Nanobody variants against a bacterial ketosteroid isomerase-related protein

Target, ketosteroid isomerase-related protein: MRNIETVNTYLDGFRKNDHEQILSCLTDDIRWTVFGGFQVTGKEAYDRNIDGAPVFIDPPELEVVRMVEQGDVVMAELVGVAKRAAGGEMRMSMAEVFVMREGKIAERRAWVVELKENDFR

Starting nanobody, numbered sequentially along the chain: EVQLVESGGGLVQPGGSLTLSCAASGFPFSKFIMAWYRQAPGKKRELVAGIFDDGDTDYMDSVKGRFTISRDNAKNSVYLQMNSLRAEDTAVYYCAAFFATGIDGFKYWGQGTLVTVSS

Structure prediction before any mutation:
Amino acid sequence: MRNIETVNTYLDGFRKNDHEQILSCLTDDIRWTVFGGFQVTGKEAYDRNIDGAPVFIDPPELEVVRMVEQGDVVMAELVGVAKRAAGGEMRMSMAEVFVMREGKIAERRAWVVELKENDFR
Amino acid sequence: EVQLVESGGGLVQPGGSLTLSCAASGFPFSKFIMAWYRQAPGKKRELVAGIFDDGDTDYMDSVKGRFTISRDNAKNSVYLQMNSLRAEDTAVYYCAAFFATGIDGFKYWGQGTLVTVSS
Repeated sequence: MRNIETVNTYLDGFRKNDHEQILSCLTDDIRWTVFGGFQVTGKEAYDRNIDGAPVFIDPPELEVVRMVEQGDVVMAELVGVAKRAAGGEMRMSMAEVFVMREGKIAERRAWVVELKENDFR
Repeated sequence: EVQLVESGGGLVQPGGSLTLSCAASGFPFSKFIMAWYRQAPGKKRELVAGIFDDGDTDYMDSVKGRFTISRDNAKNSVYLQMNSLRAEDTAVYYCAAFFATGIDGFKYWGQGTLVTVSS
């Protein structure tokens, strides 16, 4: 319950582009893994490398489809939609695992699938 | 360990052409959106062109029809062909790499290469 609240506060920070709110939810040694993409360790690298979306893609609208907590693990199913500057959308389906430590996110593991023409909506 | 290294900038006359190159390493290049930005003195950095992992492209209006972005996933490289150059195209050009996470973007920047368009 507390852990889900922390994850929701963290996600809200992205919707507001509030770096201070985002970082407050993380441990100092946070590890973020996007499988097939990249890995980041530590708050400073985290802050530096999540510095906004490309200008030609609006900040994504983020929908939490479901979120469950067991012990120190929170799992979320997410859908993201970002509008492209030239028109059209970039749509994503995401699964995220948050490993918590003392009420903060210590590890974020993400699987992100871009949905092209067939998004199963 | 991630590197984006731009090259190909220089001095060129109005109406001339240049090709910029960006060599990338340290990340799974083919999964990233690649883009060129530019920053003229006293102005904000602005998008010039972007190319998605599937090859789709976006251009700012002022360069559309004159500039072409392309990528070569085998060489981990992105290019900007600049034709019909104008004085207002003078800027430092930056290579950028984005991975959209659905929550926010994640990006790397190059150091930039100077393009000067002058008679």

All structures and outcomes described here were computed from models of the interface, not measured.

The first mutant carried G105->T in CDR3, where the glycine only grazed target N49, I50, G52 and A53. It outperformed the starting nanobody in silico and became the parent sequence. The threonine rested against target A53 and F56, while binder I103 gained target L11 and E96, and binder D104 gained target W32. A small branched side chain probably filled spare room and steadied the loop.

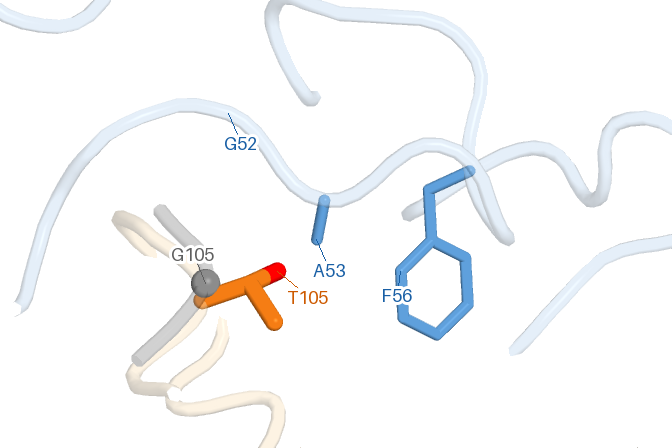
G105->T beside target G52, A53 and F56, with the old side chain gray, the new one orange and target residues blue. Only one of the repeated predictions is pictured each time, with dashes for its possible hydrogen bonds; the text counts only contacts that most of the models share.

D53->H replaced a CDR2 aspartate near the like-charged target E114, and T101->D a CDR3 threonine lying against target W32 and F38. Predicted affinity was about unchanged, and the parent stayed. The histidine touched target M90 and hydrogen-bonded to E114, and the aspartate formed a salt bridge with target R108. Lost CDR3 packing may have offset these gains.

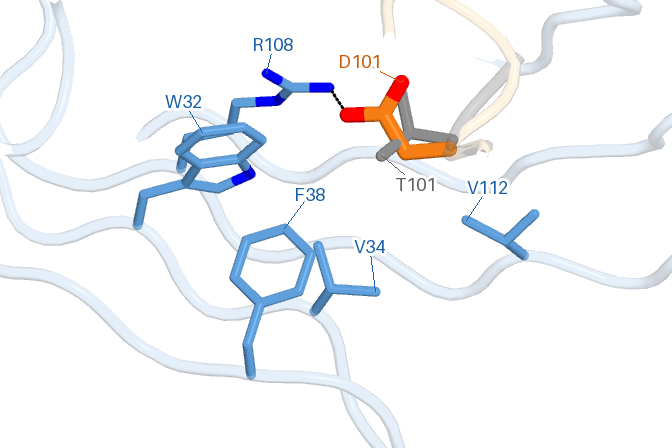
T101->D among target W32, V34, F38, R108 and V112.

T101->I changed the same threonine, together with G102->D at a glycine that skimmed target P60, L62, G80, M92 and M94. This mutant ranked worse. The pose shifted, placing the isoleucine against target P60, A82, M90 and M92. The aspartate paired with target R108 but sat near E96, so crowding or charge repulsion may have contributed.

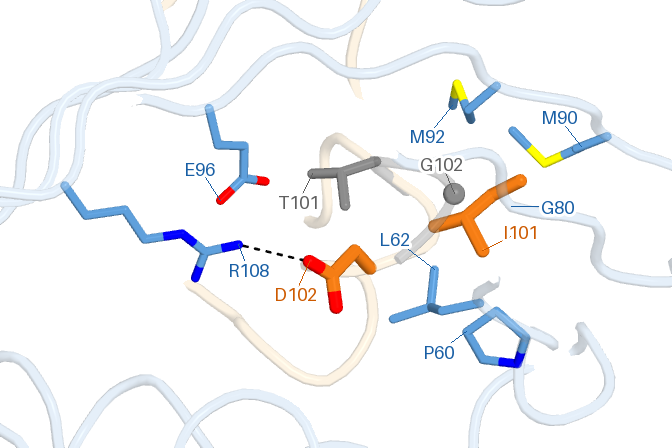
T101->I and G102->D near target P60, M90, M92, E96 and R108, with the old binder laid onto the new pose.

F32->L removed a CDR1 ring from target G37, while D58->S removed a CDR2 carboxylate that paired with target R84 and touched A86. Predicted binding was weaker. The leucine found no stable partner and the serine scarcely reached target A86. Binder P28 and F99 also lost target G37, so looser packing was a plausible cause, though neither swap could be singled out.

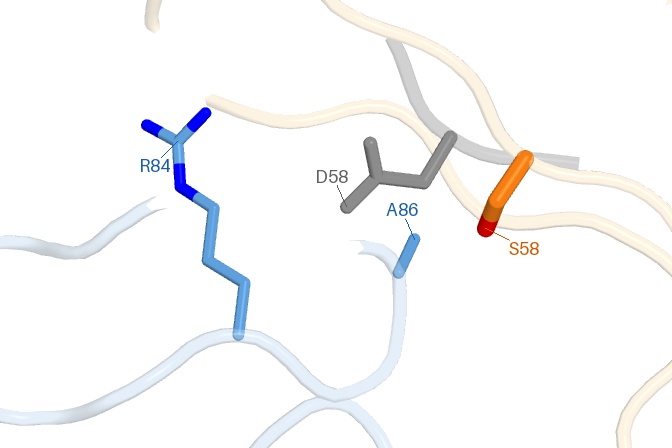
D58->S beside target R84 and A86.

D58->E lengthened that aspartate, and K107->S shortened a CDR3 lysine that lay against target D51 and hydrogen-bonded to its backbone. The mutant ranked level with the parent sequence and was not kept. The glutamate retained target A86 without the R84 salt bridge, and the serine kept only a backbone hydrogen bond to target N49. Both lost polar interactions therefore seemed dispensable.

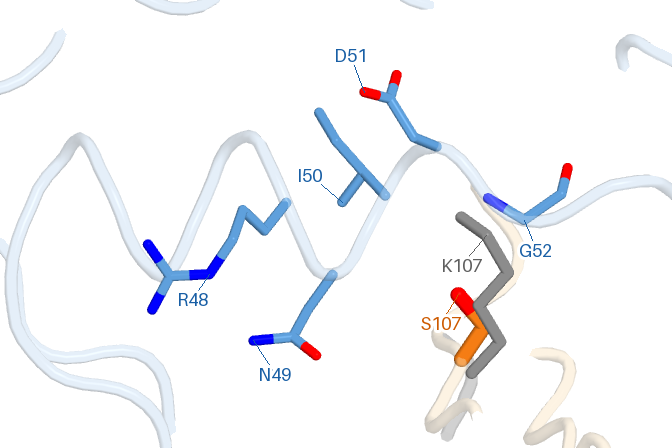
K107->S along target R48, N49, I50, D51 and G52.

D54->N neutralized a CDR2 partner of target K116, and F98->Y added a hydroxyl to a CDR3 ring resting on target A53 and V55. Predicted affinity hardly moved, leaving the parent in place. The asparagine lost the salt bridge and the tyrosine held only target A53, suggesting that these positions had some latitude.

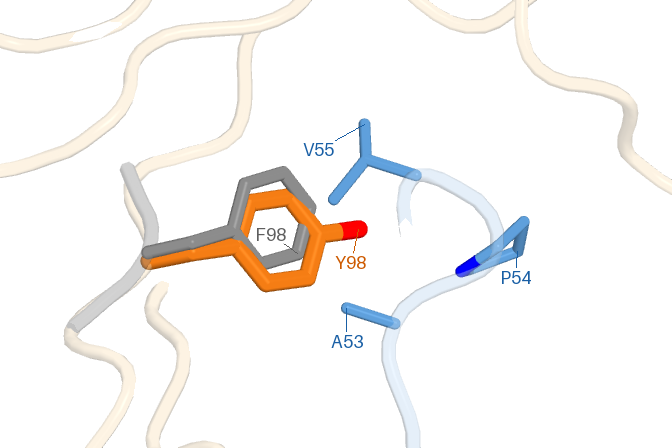
F98->Y beside target A53, P54 and V55.

D56->Y replaced another CDR2 partner of target R84, and F106->S a CDR3 ring nestled among target W32, F38, V40 and N49. The pair was predicted to bind far worse. The tyrosine hydrogen-bonded to the backbone of target A86, and the serine touched target F38 and hydrogen-bonded to N49. These gains apparently could not replace the aromatic packing and the salt bridges that binder positions 56 and 58 had both made with target R84.

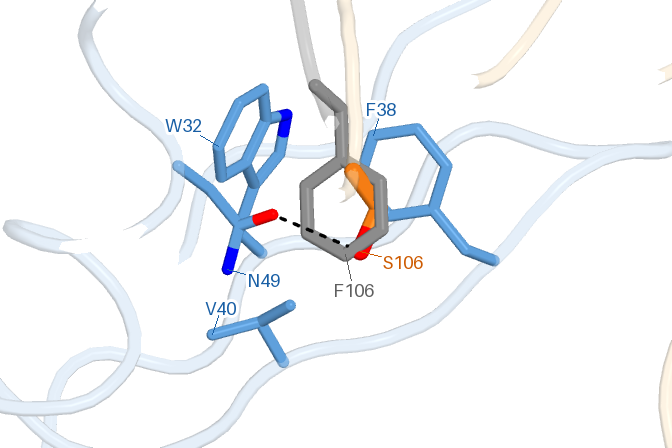
F106->S among target W32, F38, V40 and N49.

F99->N and Y108->S exchanged two CDR3 aromatics, the first seated on target V34, G37 and F38, the second just brushing target F38 and N49. The mutant underperformed by a wide margin in silico. No reliable pose emerged, so its contacts could not be read. Losing the hydrophobic cover of binder F99 was a plausible cause, but the swaps were not tested separately.

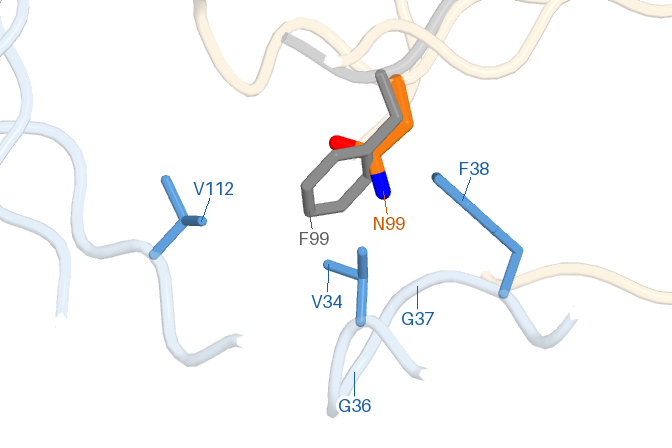
F99->N with target V34, G36, G37, F38 and V112.

D56->E extended the aspartate paired with target R84, and Y108->M replaced the tyrosine at the fringe of target F38 and N49. Predicted affinity was higher, and both swaps entered the parent sequence. The glutamate kept the salt bridge, the methionine made no lasting contact, and binder F52 gained target M90. The longer acid may have let CDR2 settle better, although the contacts did not clearly explain the gain.

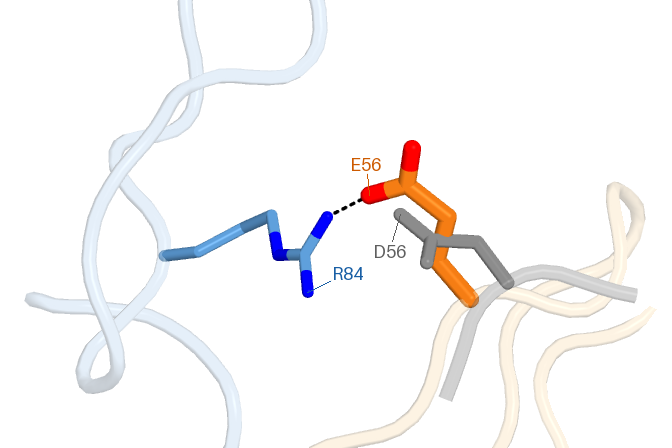
D56->E beside target R84.

F98->I, made alone, replaced a ring that now touched only target A53. The mutant performed about the same in silico and was set aside. The isoleucine reached target A53 and V55, while binder F52 lost target M90 and binder K107 lost a salt bridge with target D51. An aliphatic side chain seemed to serve as well as an aromatic one here.

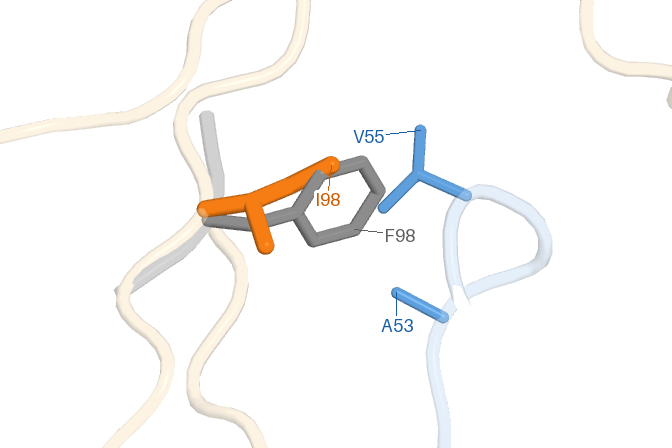
F98->I beside target A53 and V55.

F99->Y modified the ring lying on target V34, F38 and V112, and G102->W replaced the glycine loosely bordered by target P60, E61, L62, G80, M92 and M94. Predicted binding was much weaker, and the nanobody could not be placed with confidence. Tryptophan probably exceeded the room around the glycine, though the added hydroxyl might also have suited its nonpolar surroundings poorly.

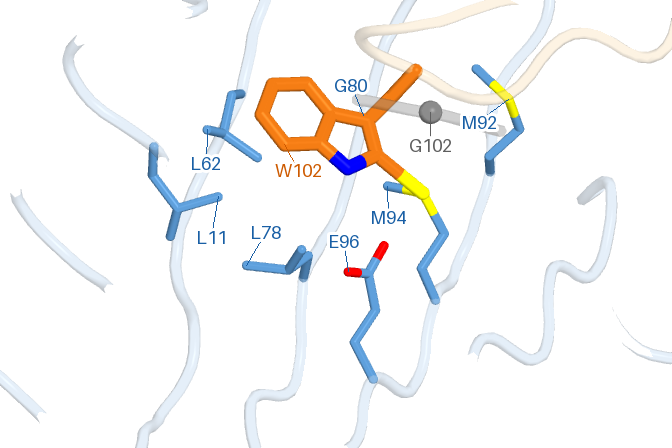
G102->W with target L11, L62, L78, G80, M92, M94 and E96.

F32->Y altered the ring on target G37, and D53->N removed the negative charge near target E114. The ranking was essentially unchanged, and neither swap was retained. The tyrosine added a hydrogen bond to the backbone of target G37, while the asparagine had no steady partner. Any benefit may have been cancelled as binder F52, F99 and F106 lost target M90, V112 and W32, respectively.

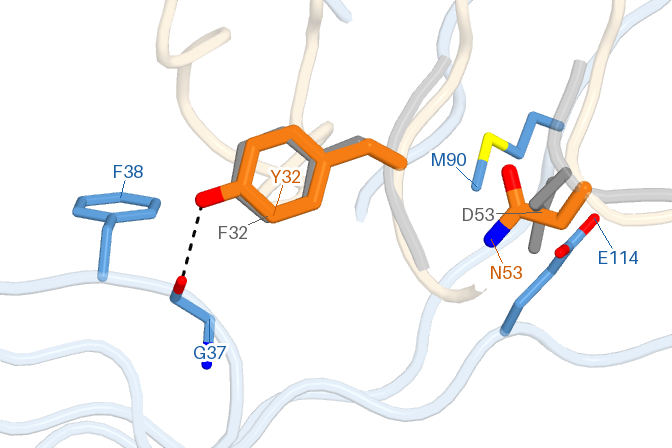
F32->Y and D53->N with target G37, F38, M90 and E114.

A100->N and D104->N both fell in CDR3. The alanine had touched target F56, M90 and M92, and the aspartate had rested on target F14 and W32 while pairing with R108. This mutant was predicted to bind better and became the parent sequence. Binder N100 kept target F56 and M90. Binder N104 kept its packing, added target I50, and hydrogen-bonded to target R108 and the N49 backbone. An amide can donate hydrogen bonds as well as accept them, which may have suited this site, though neither swap was isolated.

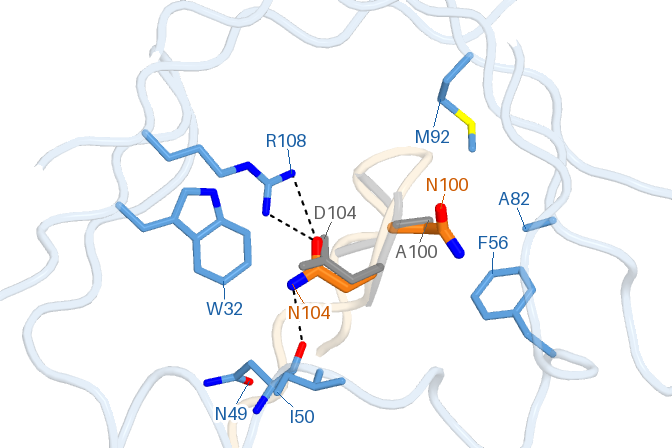
D104->N and A100->N with target W32, N49, I50, F56, M92 and R108.

P28->W replaced a CDR1 proline on target G37, and G102->N the glycine lightly touching target P60, L62, G80, M92 and M94. Predicted affinity was far lower. The tryptophan met target G36, and the asparagine pressed against target G80, M92 and M94. Contacts changed as far away as the framework, where binder Y37 lost target P54, suggesting that added bulk at either site disturbed the fit.

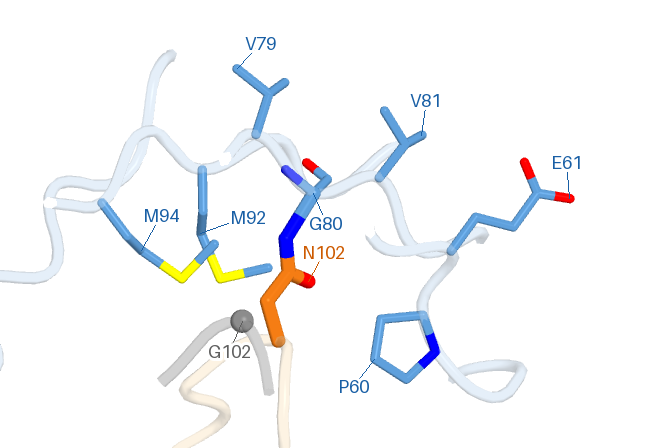
G102->N among target P60, G80, M92 and M94.

F52->V shrank a CDR2 side chain that spanned target V55, F56, R84 and M90. It underperformed the parent sequence in silico. The valine made only glancing contact with target R84, and binder E56 stopped packing against that arginine. The ring's reach was probably needed to bridge these target residues.

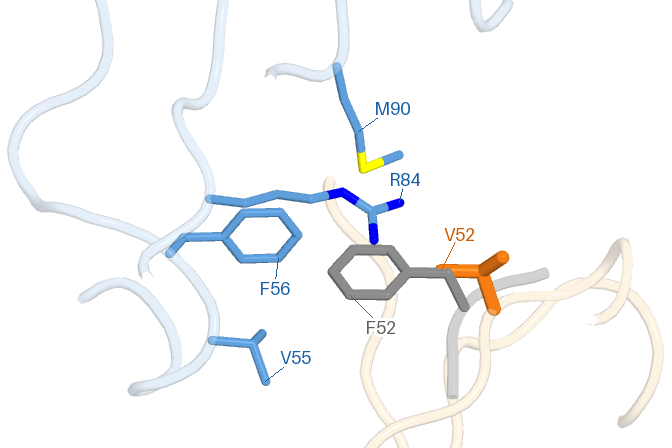
F52->V among target V55, F56, R84 and M90.

D58->E returned on its own, replacing the aspartate that paired with target R84 and touched A86. Predicted binding was comparable, and the parent was retained. The glutamate lay against target V55 and A86 without the salt bridge, while binder D54 picked up target R84. Neighboring acids apparently could stand in for one another.

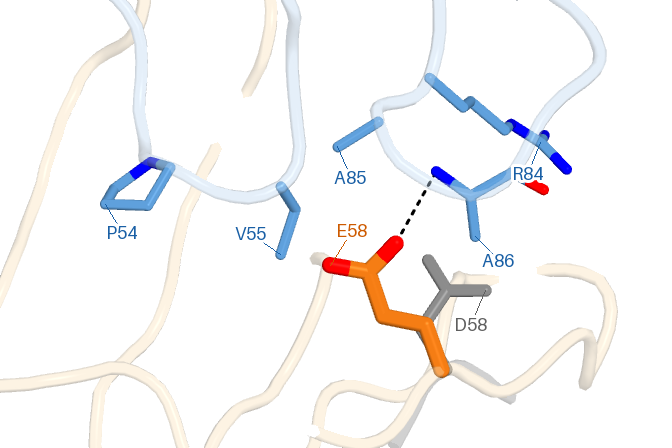
D58->E with target P54, V55, R84, A85 and A86.

The best design overall carried D56->E, A100->N, D104->N, G105->T and Y108->M. It ranked far better than the starting nanobody, and its interface was predicted with confidence.

Final sequence: EVQLVESGGGLVQPGGSLTLSCAASGFPFSKFIMAWYRQAPGKKRELVAGIFDDGETDYMDSVKGRFTISRDNAKNSVYLQMNSLRAEDTAVYYCAAFFNTGINTFKMWGQGTLVTVSS

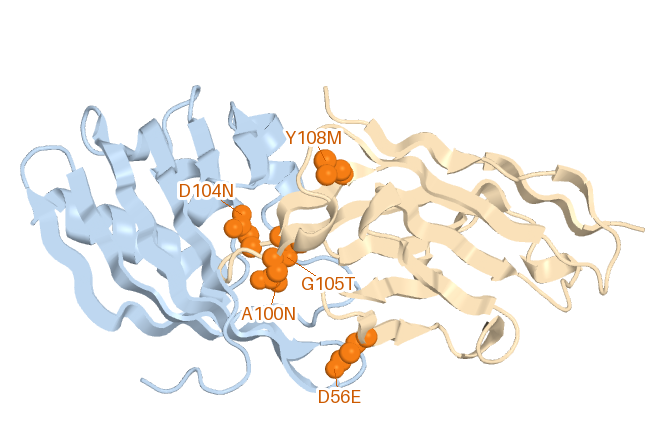
The final complex, with the target pale blue, the binder pale orange and side chains that differ from the start as orange spheres.

The predictions favored a binder whose CDR3 carried most of the interface. Its hydrophobic contacts came from F99 on target V34, F38 and V112, F106 on target F38 and V40, and I103, which was never varied, among target F14, L62, L78 and M94. Threonine at binder position 105 was the only swap shown to help alone. Asparagines at 100 and 104 were favored as a pair, with N104 hydrogen-bonding to target N49 and R108. In CDR2, the models preferred the large ring of F52 and acidic side chains around target R84, including E56, which arrived together with binder M108.

Binder positions 53, 54, 98 and 107 tolerated the substitutions tried, and 58 accepted glutamate. The predictions argued against shrinking F52, placing small polar residues at 99 or 106, or giving G102 a side chain, although the evidence for 99, 102 and 106 came entirely from double mutants. New hydrogen bonds or salt bridges often brought no predicted advantage when existing hydrophobic packing was lost along the way.